Engineer: A methionine on one helix of the target lies where two helices of the starting minibinder meet. The target is NsrR, an HTH-type transcriptional repressor from a Flavobacteriales bacterium.

Target sequence: MFSKACEYGIRAAMCLASFGRTDRRMSIREVAERTGSPEAFTAKVLRKLVEGGVVVSQRGPHGGFLISPEQARKIRISHIVDLIDGDSVYKGCGLGLDTCDARKPCPLHDQFAKVRADLRSMLEGTTLHDVVNGVPLDRIILKR

Starting binder: GRSPSREITRRYLRIARSLIEIAERQGDEELVEELRRIEEAIKSGRNYVPFFALLDLASSVISN

Here is the predicted structure of the unmutated complex.
């Protein structure tokens, strides 16, 4: 699957997009608690998302991190993957899934290739809005 | 809130069905049942997206 950083980056973005529907900014601590990730790791992934223009950060006592509904409609899941894992996720076996052994393809090799291609198409065609829209905040499951 | 588009729903269903087919060939009845629950959630038109559940199950199928 994806790197751990990429998985938690997507989870953090979903968290921020969900609460951004009510214009609620969140702290690193709040995001970390909702995603089940250590604060230091959460800070690292949020920094990448801020640098990549996915997340807006504001300092101060009323600050925090936000993904507005307008931004959530523009951000595709593949953009978050690119920001955190770069192009390497699409090389070899793609998407951070287990390495394929092309020297001895298993009987399911073609089916796995089809699934990987469909997963890639899903990530490229799915916005952050598509993932969080219409889901009540108490129903968003972001922890493993 | 708005529902996911029909195209996105079709993509999720295509992936779920492919994973069910593979899990059935592996003989993993527990994974098949979990994947069928995800398929039904997608079909029902409920507005929450089982995104990470689908990705986690995909990883499990491929690791079998």
């Amino acid at each position: 699957m994806f790197s751990k950083a990429c998985e938690y980056g997507i989870r953090a973005a979903m968290c921020l997009a969900s609460f951004g529907r009510t214009d609620r900014r969140m702290s690193i601590r709040e995001v970390a608690e909702r995603t089940g990730s250590p604060e230091a790791f959460t800070a690292k992934v949020l920094r990448k998302l801020v640098e990549g223009g996915v997340v807006v950060s504001q300092r101060g006592p009323h600050g925090g991190f936000l993904i507005s509904p307008e931004q959530a409609r523009k951000i595709r899941i593949s953009h978050i993957v690119d920001l955190i894992d770069g192009d390497s996720v699409y090389k070899g076996c793609g998407l951070g899934l287990d390495t394929c052994d092309a020297r001895k393809p298993c009987p399911l090799h073609d089916q796995f290739a089809k699934v990987r291609a469909d997963l890639r198409s899903m990530l490229e065609g799915t916005t952050l809005h598509d993932v969080v829209n219409g889901v009540p905040l108490d129903r968003i499951i972001l922890k493993r | 809130g708005r529902s996911p588009s029909r195209e996105i729903t079709r993509r999720y269903l295509r992936i779920a069905r492919s994973l069910i087919e593979i899990a059935e060939r592996q003989g993993d009845e527990e994974l098949v049942e979990e994947l069928r629950r995800i398929e039904e959630a997608i079909k029902s038109g409920r507005n929450y997206v089982p995104f990470f559940a689908l990705l986690d199950l995909a990883s499990s199928v491929i690791s079998n």

Analyst: That is the target's Met122, touched by Tyr12 and Ile15 from binder helix 1 and Phe51 from helix 3. Every structure and binding effect here is computed, not measured.

Engineer: The first trial changes binder arginine 2 to lysine and leucine 19 to lysine. Arg2 grazes target Asn133 and Gly134, and Leu19 rests on target Val115. If I order this, does it bind better or worse?

Analyst: Far worse, by prediction, with no reliable pose. A charge against valine seems the likelier culprit, though neither substitution is isolated.

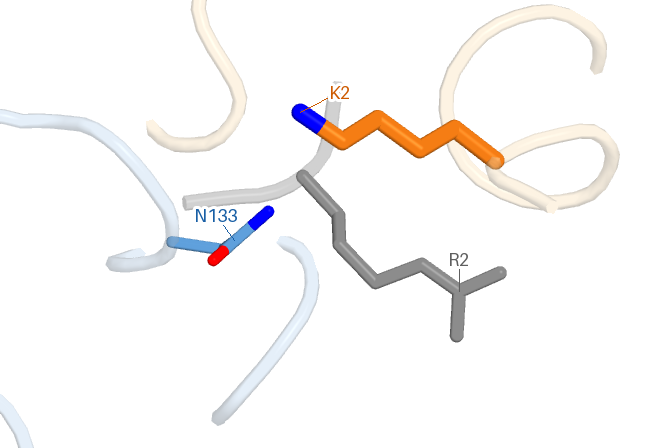
Arginine 2 to lysine, overlaid on the earlier pose near target Asn133, with the old side chain gray, the new orange and target residues blue. Throughout, dashed lines are the polar contacts of just the one model drawn; the text follows the consensus of the predictions, so the two can differ.

Engineer: Any benefit from asparagine 47 to serine? It touches target Gly134.

Analyst: None, it's a predicted liability. Serine makes no steady contact, and binder Leu55 loses target Met1. Serine may be too short to reach.

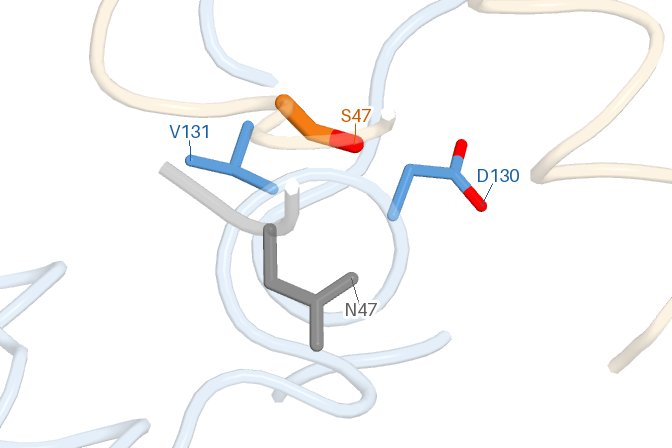
Asparagine 47 to serine near target Asp130 and Val131, with the old binder overlaid on the new pose.

Engineer: Should I expect a boost from glutamate 21 to lysine with phenylalanine 51 to histidine? Glu21 brushes target Gln111, while Phe51 lies against target Ile77, Met122 and Leu123.

Analyst: No, expect a steep decline, without a dependable pose. Polar histidine probably suits that greasy pocket poorly, but the lysine may contribute.

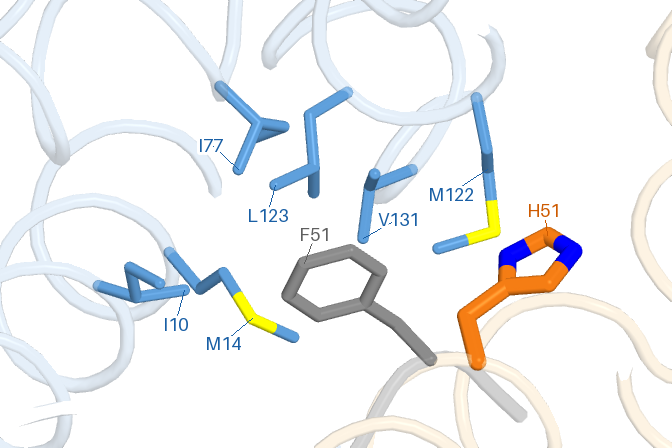
Phenylalanine 51 to histidine among target Ile77, Met122 and Leu123.

Engineer: Rate isoleucine 22 to lysine. The isoleucine contacts target Gln111 and Phe112.

Analyst: It hurts predicted binding, and the pose becomes uncertain. That patch likely prefers a nonpolar partner to a charge.

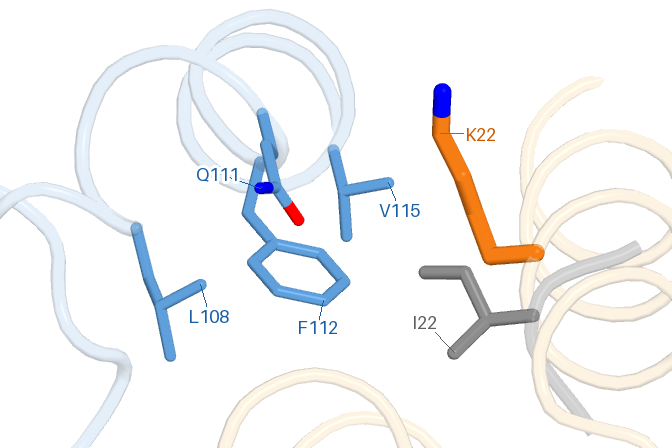
Isoleucine 22 to lysine beside target Gln111 and Phe112.

Engineer: Take leucine 19 to arginine, tyrosine 48 to serine, phenylalanine 52 to arginine and leucine 55 to glutamine. On the target, Leu19 meets Val115; Tyr48, Val135; Phe52, Ile10, Arg11 and Met14; and Leu55, Met1 and Phe2. Better or worse?

Analyst: Worse; predicted binding drops and no convincing pose emerges. Turning so much hydrophobic surface polar plausibly explains it, without singling out any position.

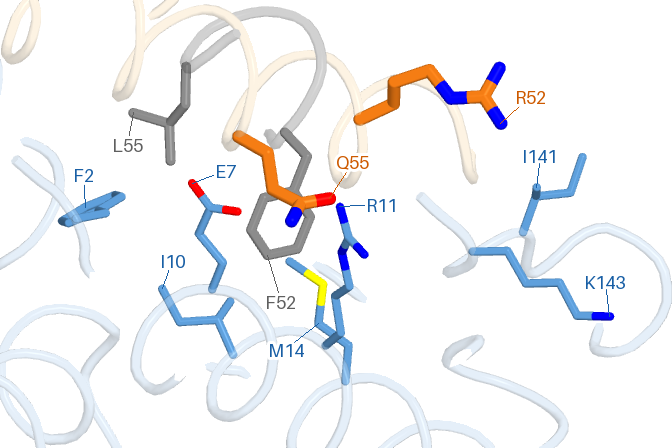
Phenylalanine 52 to arginine and leucine 55 to glutamine near target Phe2, Ile10, Arg11 and Met14.

Engineer: Any benefit from isoleucine 15 to glutamate, phenylalanine 51 to tyrosine, leucine 54 to phenylalanine and leucine 55 to methionine? Ile15 sits against target Asp118, Leu119 and Met122. Phe51 and Leu55 have the partners just described, and Leu54 has no steady one.

Analyst: None, it's a severe predicted liability with no trustworthy pose. Glutamate beside the target's aspartate and nonpolar residues is one suspect among several.

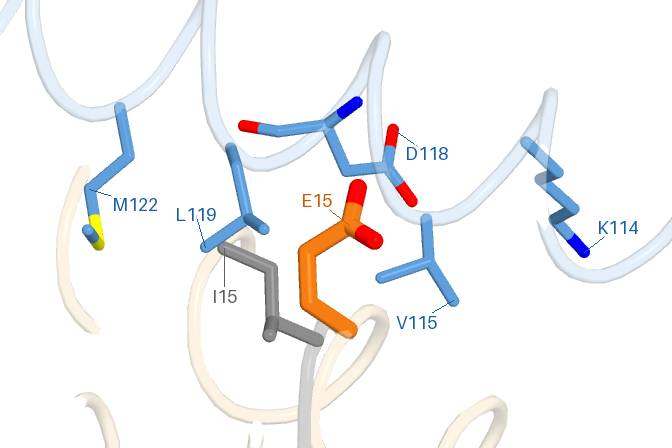
Isoleucine 15 to glutamate, overlaid on the earlier pose near target Asp118, Leu119 and Met122.

Engineer: Should I expect a boost from isoleucine 15 to alanine, isoleucine 22 to tryptophan, asparagine 47 to tyrosine and phenylalanine 52 to glutamine? They touch the target around Met122, Phe112, Gly134 and Met14, respectively.

Analyst: No, expect little change, so the starting design remains the current lead. The pose shifts. Ala15 loses target Met122, Trp22 keeps target Phe112, Tyr47 skims target Asp130, and Gln52 meets target Met14 and Leu142. New contacts elsewhere along helix 1 may offset the losses.

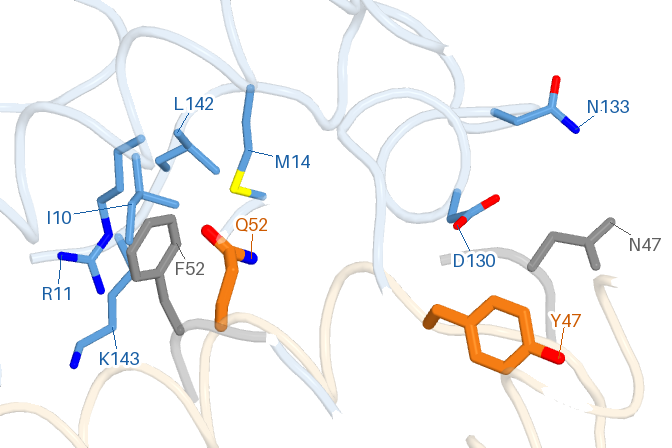
Phenylalanine 52 to glutamine and asparagine 47 to tyrosine near target Met14, Asp130 and Leu142.

Engineer: Rate isoleucine 8 to leucine with arginine 25 to threonine. Ile8 touches target Asp130. Arg25 contacts target Leu108 and hydrogen-bonds to target Gln111.

Analyst: The pair helps in the prediction and joins the current lead. Leu8 adds target Met122, Thr126 and Val131, while Thr25 keeps target Leu108 but drops the hydrogen bond. Binder Arg11 gains one to target Ser121. Broader packing may be responsible, though the substitutions can't be separated.

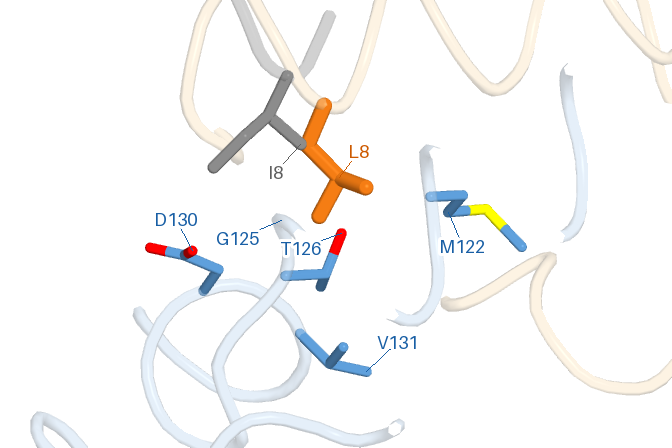
Isoleucine 8 to leucine among target Met122, Thr126, Asp130 and Val131.

Engineer: What about ordering isoleucine 15 to leucine, where the target neighbours are Asp118, Leu119 and Met122?

Analyst: Predicted binding improves, and this becomes the current lead. Leucine keeps those neighbours, and binder Ser18 and Ile22 now reach target Val115, though some contacts elsewhere lapse. Leucine favors helices more than beta-branched isoleucine does, and may seat this one better.

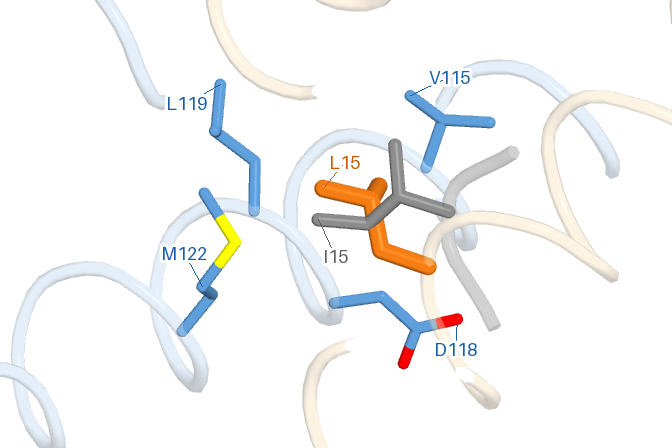
Isoleucine 15 to leucine against target Asp118, Leu119 and Met122.

Engineer: Any benefit from glutamate 21 to leucine, phenylalanine 52 to arginine, serine 59 to asparagine and isoleucine 62 to threonine? On the target, Glu21 now has a backbone hydrogen bond with Gln111; Phe52 touches Ile10, Arg11 and Met14; Ser59, Phe2; and Ile62, Met1, Val115 and Arg116.

Analyst: No predicted benefit, no harm, so none is kept. Leu21 and Asn59 retain their target neighbours, and Thr62 moves to target Phe112. Arg52 hydrogen-bonds to the backbone of target Ile141 and Lys143 but approaches the like charge of target Arg11. Gains and costs may cancel.

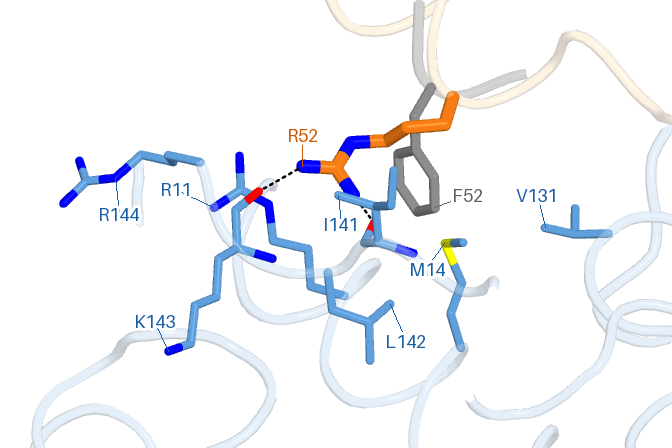
Phenylalanine 52 to arginine near target Arg11, Ile141 and Lys143.

Engineer: Should I expect a boost from leucine 15 to arginine, against target Asp118, Leu119 and Met122?

Analyst: No, expect a large decline and no credible pose. Despite the nearby aspartate, this spot seems to reject a bulky charged group, probably because it would be buried against leucine and methionine.

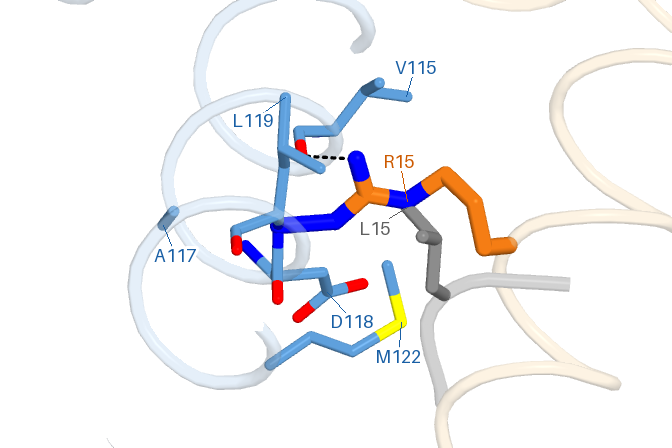
Leucine 15 to arginine beside target Asp118, Leu119 and Met122.

Engineer: Rate leucine 8 to threonine, serine 18 to glycine, glutamine 26 to valine and leucine 55 to phenylalanine. On the target, Leu8 touches Thr126 and Asp130; Ser18 contacts Lys114 and Val115 and hydrogen-bonds to Asp118; Gln26 grazes Leu108 and Phe112; and Leu55 meets Phe2.

Analyst: Neutral by prediction, so the current lead stands. Thr8, Gly18 and Val26 make only glancing contact, but Phe55 extends to target Ile10 and Leu123. The larger ring may compensate.

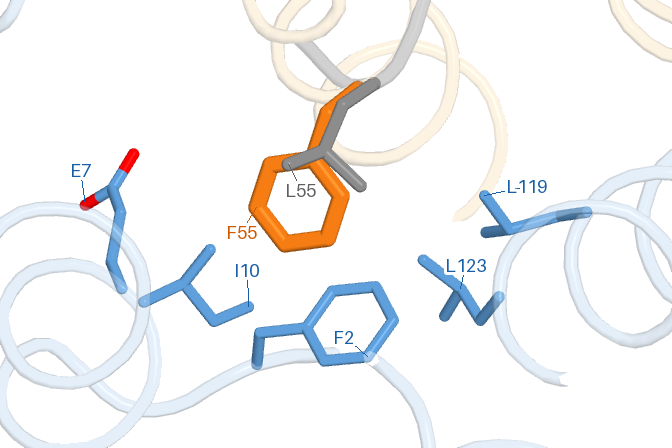
Leucine 55 to phenylalanine near target Phe2, Ile10 and Leu123.

Engineer: Consider leucine 8 to methionine, arginine 11 to leucine, glutamate 21 to leucine and leucine 55 to serine. Binder Arg11 hydrogen-bonds to target Ser121 and lies along target Met122 and Gly125. The others touch target Thr126 and Asp130, Gln111, and Phe2, respectively. Better or worse?

Analyst: Much worse, as modelled. Met8 moves to target Gly125, Leu11 and Leu21 make contact without hydrogen bonds, and Ser55 only skims target Phe2, Leu119 and Met122. Lost bonds and a thinner hydrophobic face could both matter.

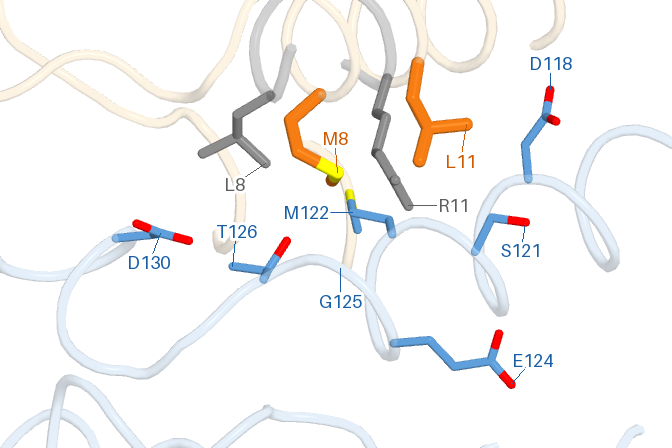
Arginine 11 to leucine and leucine 8 to methionine near target Ser121, Met122 and Gly125.

Engineer: Any benefit from aspartate 28 to asparagine, a loop position without steady target contact?

Analyst: Neither benefit nor harm is predicted, and it isn't adopted. Asparagine also stays clear of the target, which probably explains why.

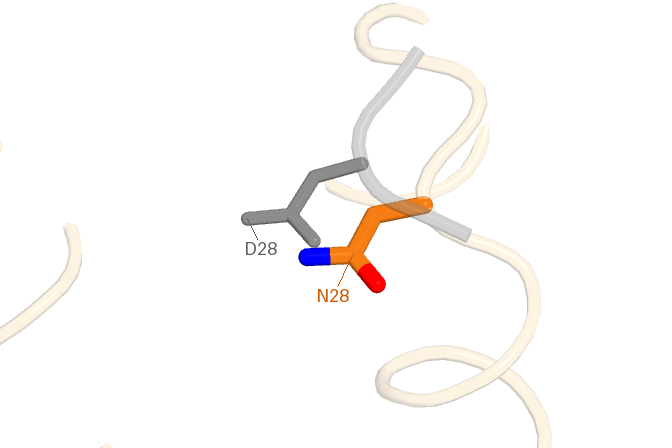
Aspartate 28 to asparagine, with no target residue close enough to draw.

Engineer: Should I expect a boost from proline 4 to arginine, arginine 11 to methionine, glutamate 24 to glutamine and phenylalanine 52 to leucine? Pro4 and Glu24 have no steady partners. Binder Arg11 bonds to target Ser121, and Phe52 touches target Ile10, Arg11 and Met14.

Analyst: Yes, a boost is predicted, and all four enter the current lead. Arg4 forms a salt bridge with target Asp130 and a hydrogen bond to the target's Gly125 backbone, despite target Arg76 nearby. Met11 rests on target Gly125, Gln24 stays free, and Leu52 exchanges target Ile10 for Leu142. The new polar contacts may outweigh those lost at Ser121, but no substitution can take sole credit.

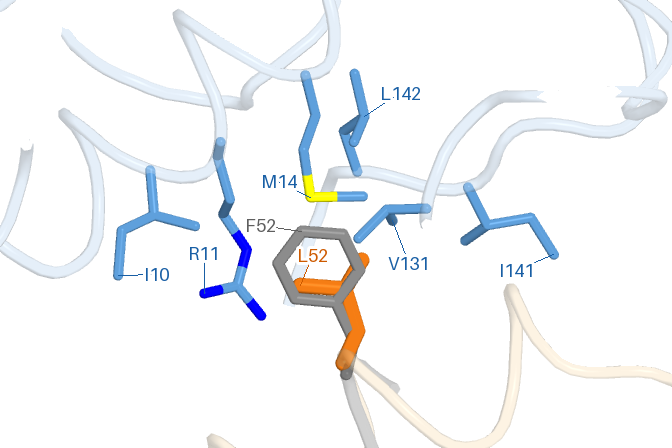
Phenylalanine 52 to leucine near target Arg11, Met14 and Leu142.

Engineer: Rate proline 50 to glycine with serine 59 to aspartate. Pro50 has no steady partner, and Ser59 touches target Phe2.

Analyst: Predicted neutral, and not carried forward. Gly50 remains out of contact. Asp59 hydrogen-bonds to the backbone of target Met1 and Phe2, but repulsion from target Glu7 may cancel that gain.

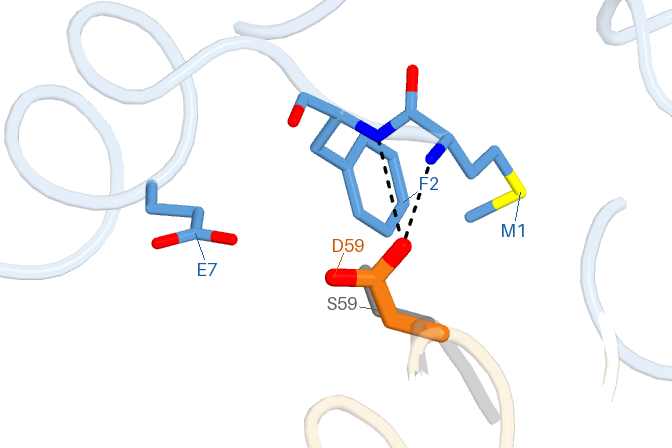
Serine 59 to aspartate near target Met1, Phe2 and Glu7.

Engineer: Is isoleucine 22 to valine with tyrosine 48 to alanine better or worse? Ile22 contacts target Gln111, Phe112 and Val115, and Tyr48 contacts target Val135.

Analyst: Neither, predicted binding is about the same, and the current lead stays. Val22 loses only Val115 among those target partners, and Ala48 still reaches target Val135. Binder Glu21 loses its backbone hydrogen bond. Smaller nonpolar side chains apparently suffice here.

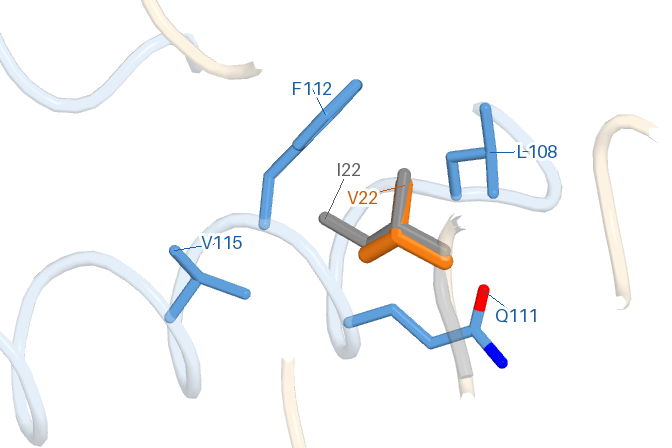
Isoleucine 22 to valine beside target Gln111, Phe112 and Val115.

Engineer: Which design comes out best overall?

Analyst: The one carrying Arg4, Leu8, Met11, Leu15, Gln24, Thr25 and Leu52. It is predicted to bind far better than the start, with a confidently modelled interface.

Its sequence: GRSRSRELTRMYLRLARSLIEIAQTQGDEELVEELRRIEEAIKSGRNYVPFLALLDLASSVISN

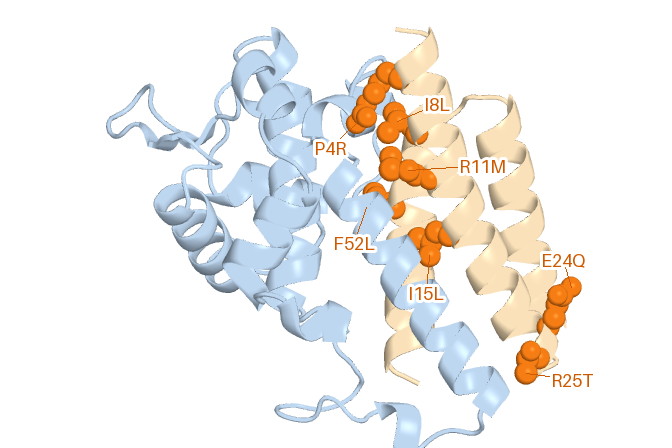
The whole final complex, with the target pale blue, the binder pale orange and side chains that differ from the start as orange spheres.

Engineer: So what does this target want from a binder?

Analyst: The predictions favor a hydrophobic core against the target's Phe112, Val115, Leu119, Met122 and Leu123. Binder helix 1 supplies leucine at 15, the clearest single gain, leucine at 19 and a nonpolar residue at 22, where size seems flexible. Helix 3 supplies phenylalanine at 51 and a sizeable hydrophobic residue at 55, facing target Phe2 and Ile10. Position 52 is more forgiving.

Around that core, the favored design pairs binder Arg4 with target Asp130, binder Ser18 with target Asp118, and binder Asp56 with target Arg11, though none of these pairings is tested alone.

The predictions argue against arginine at 15, lysine at 22 and serine at 47, each harmful by itself. With less certainty, because the substitutions come in groups, they also favor avoiding glutamate at 15, positive charge at 19 and polar side chains at 51 and 55.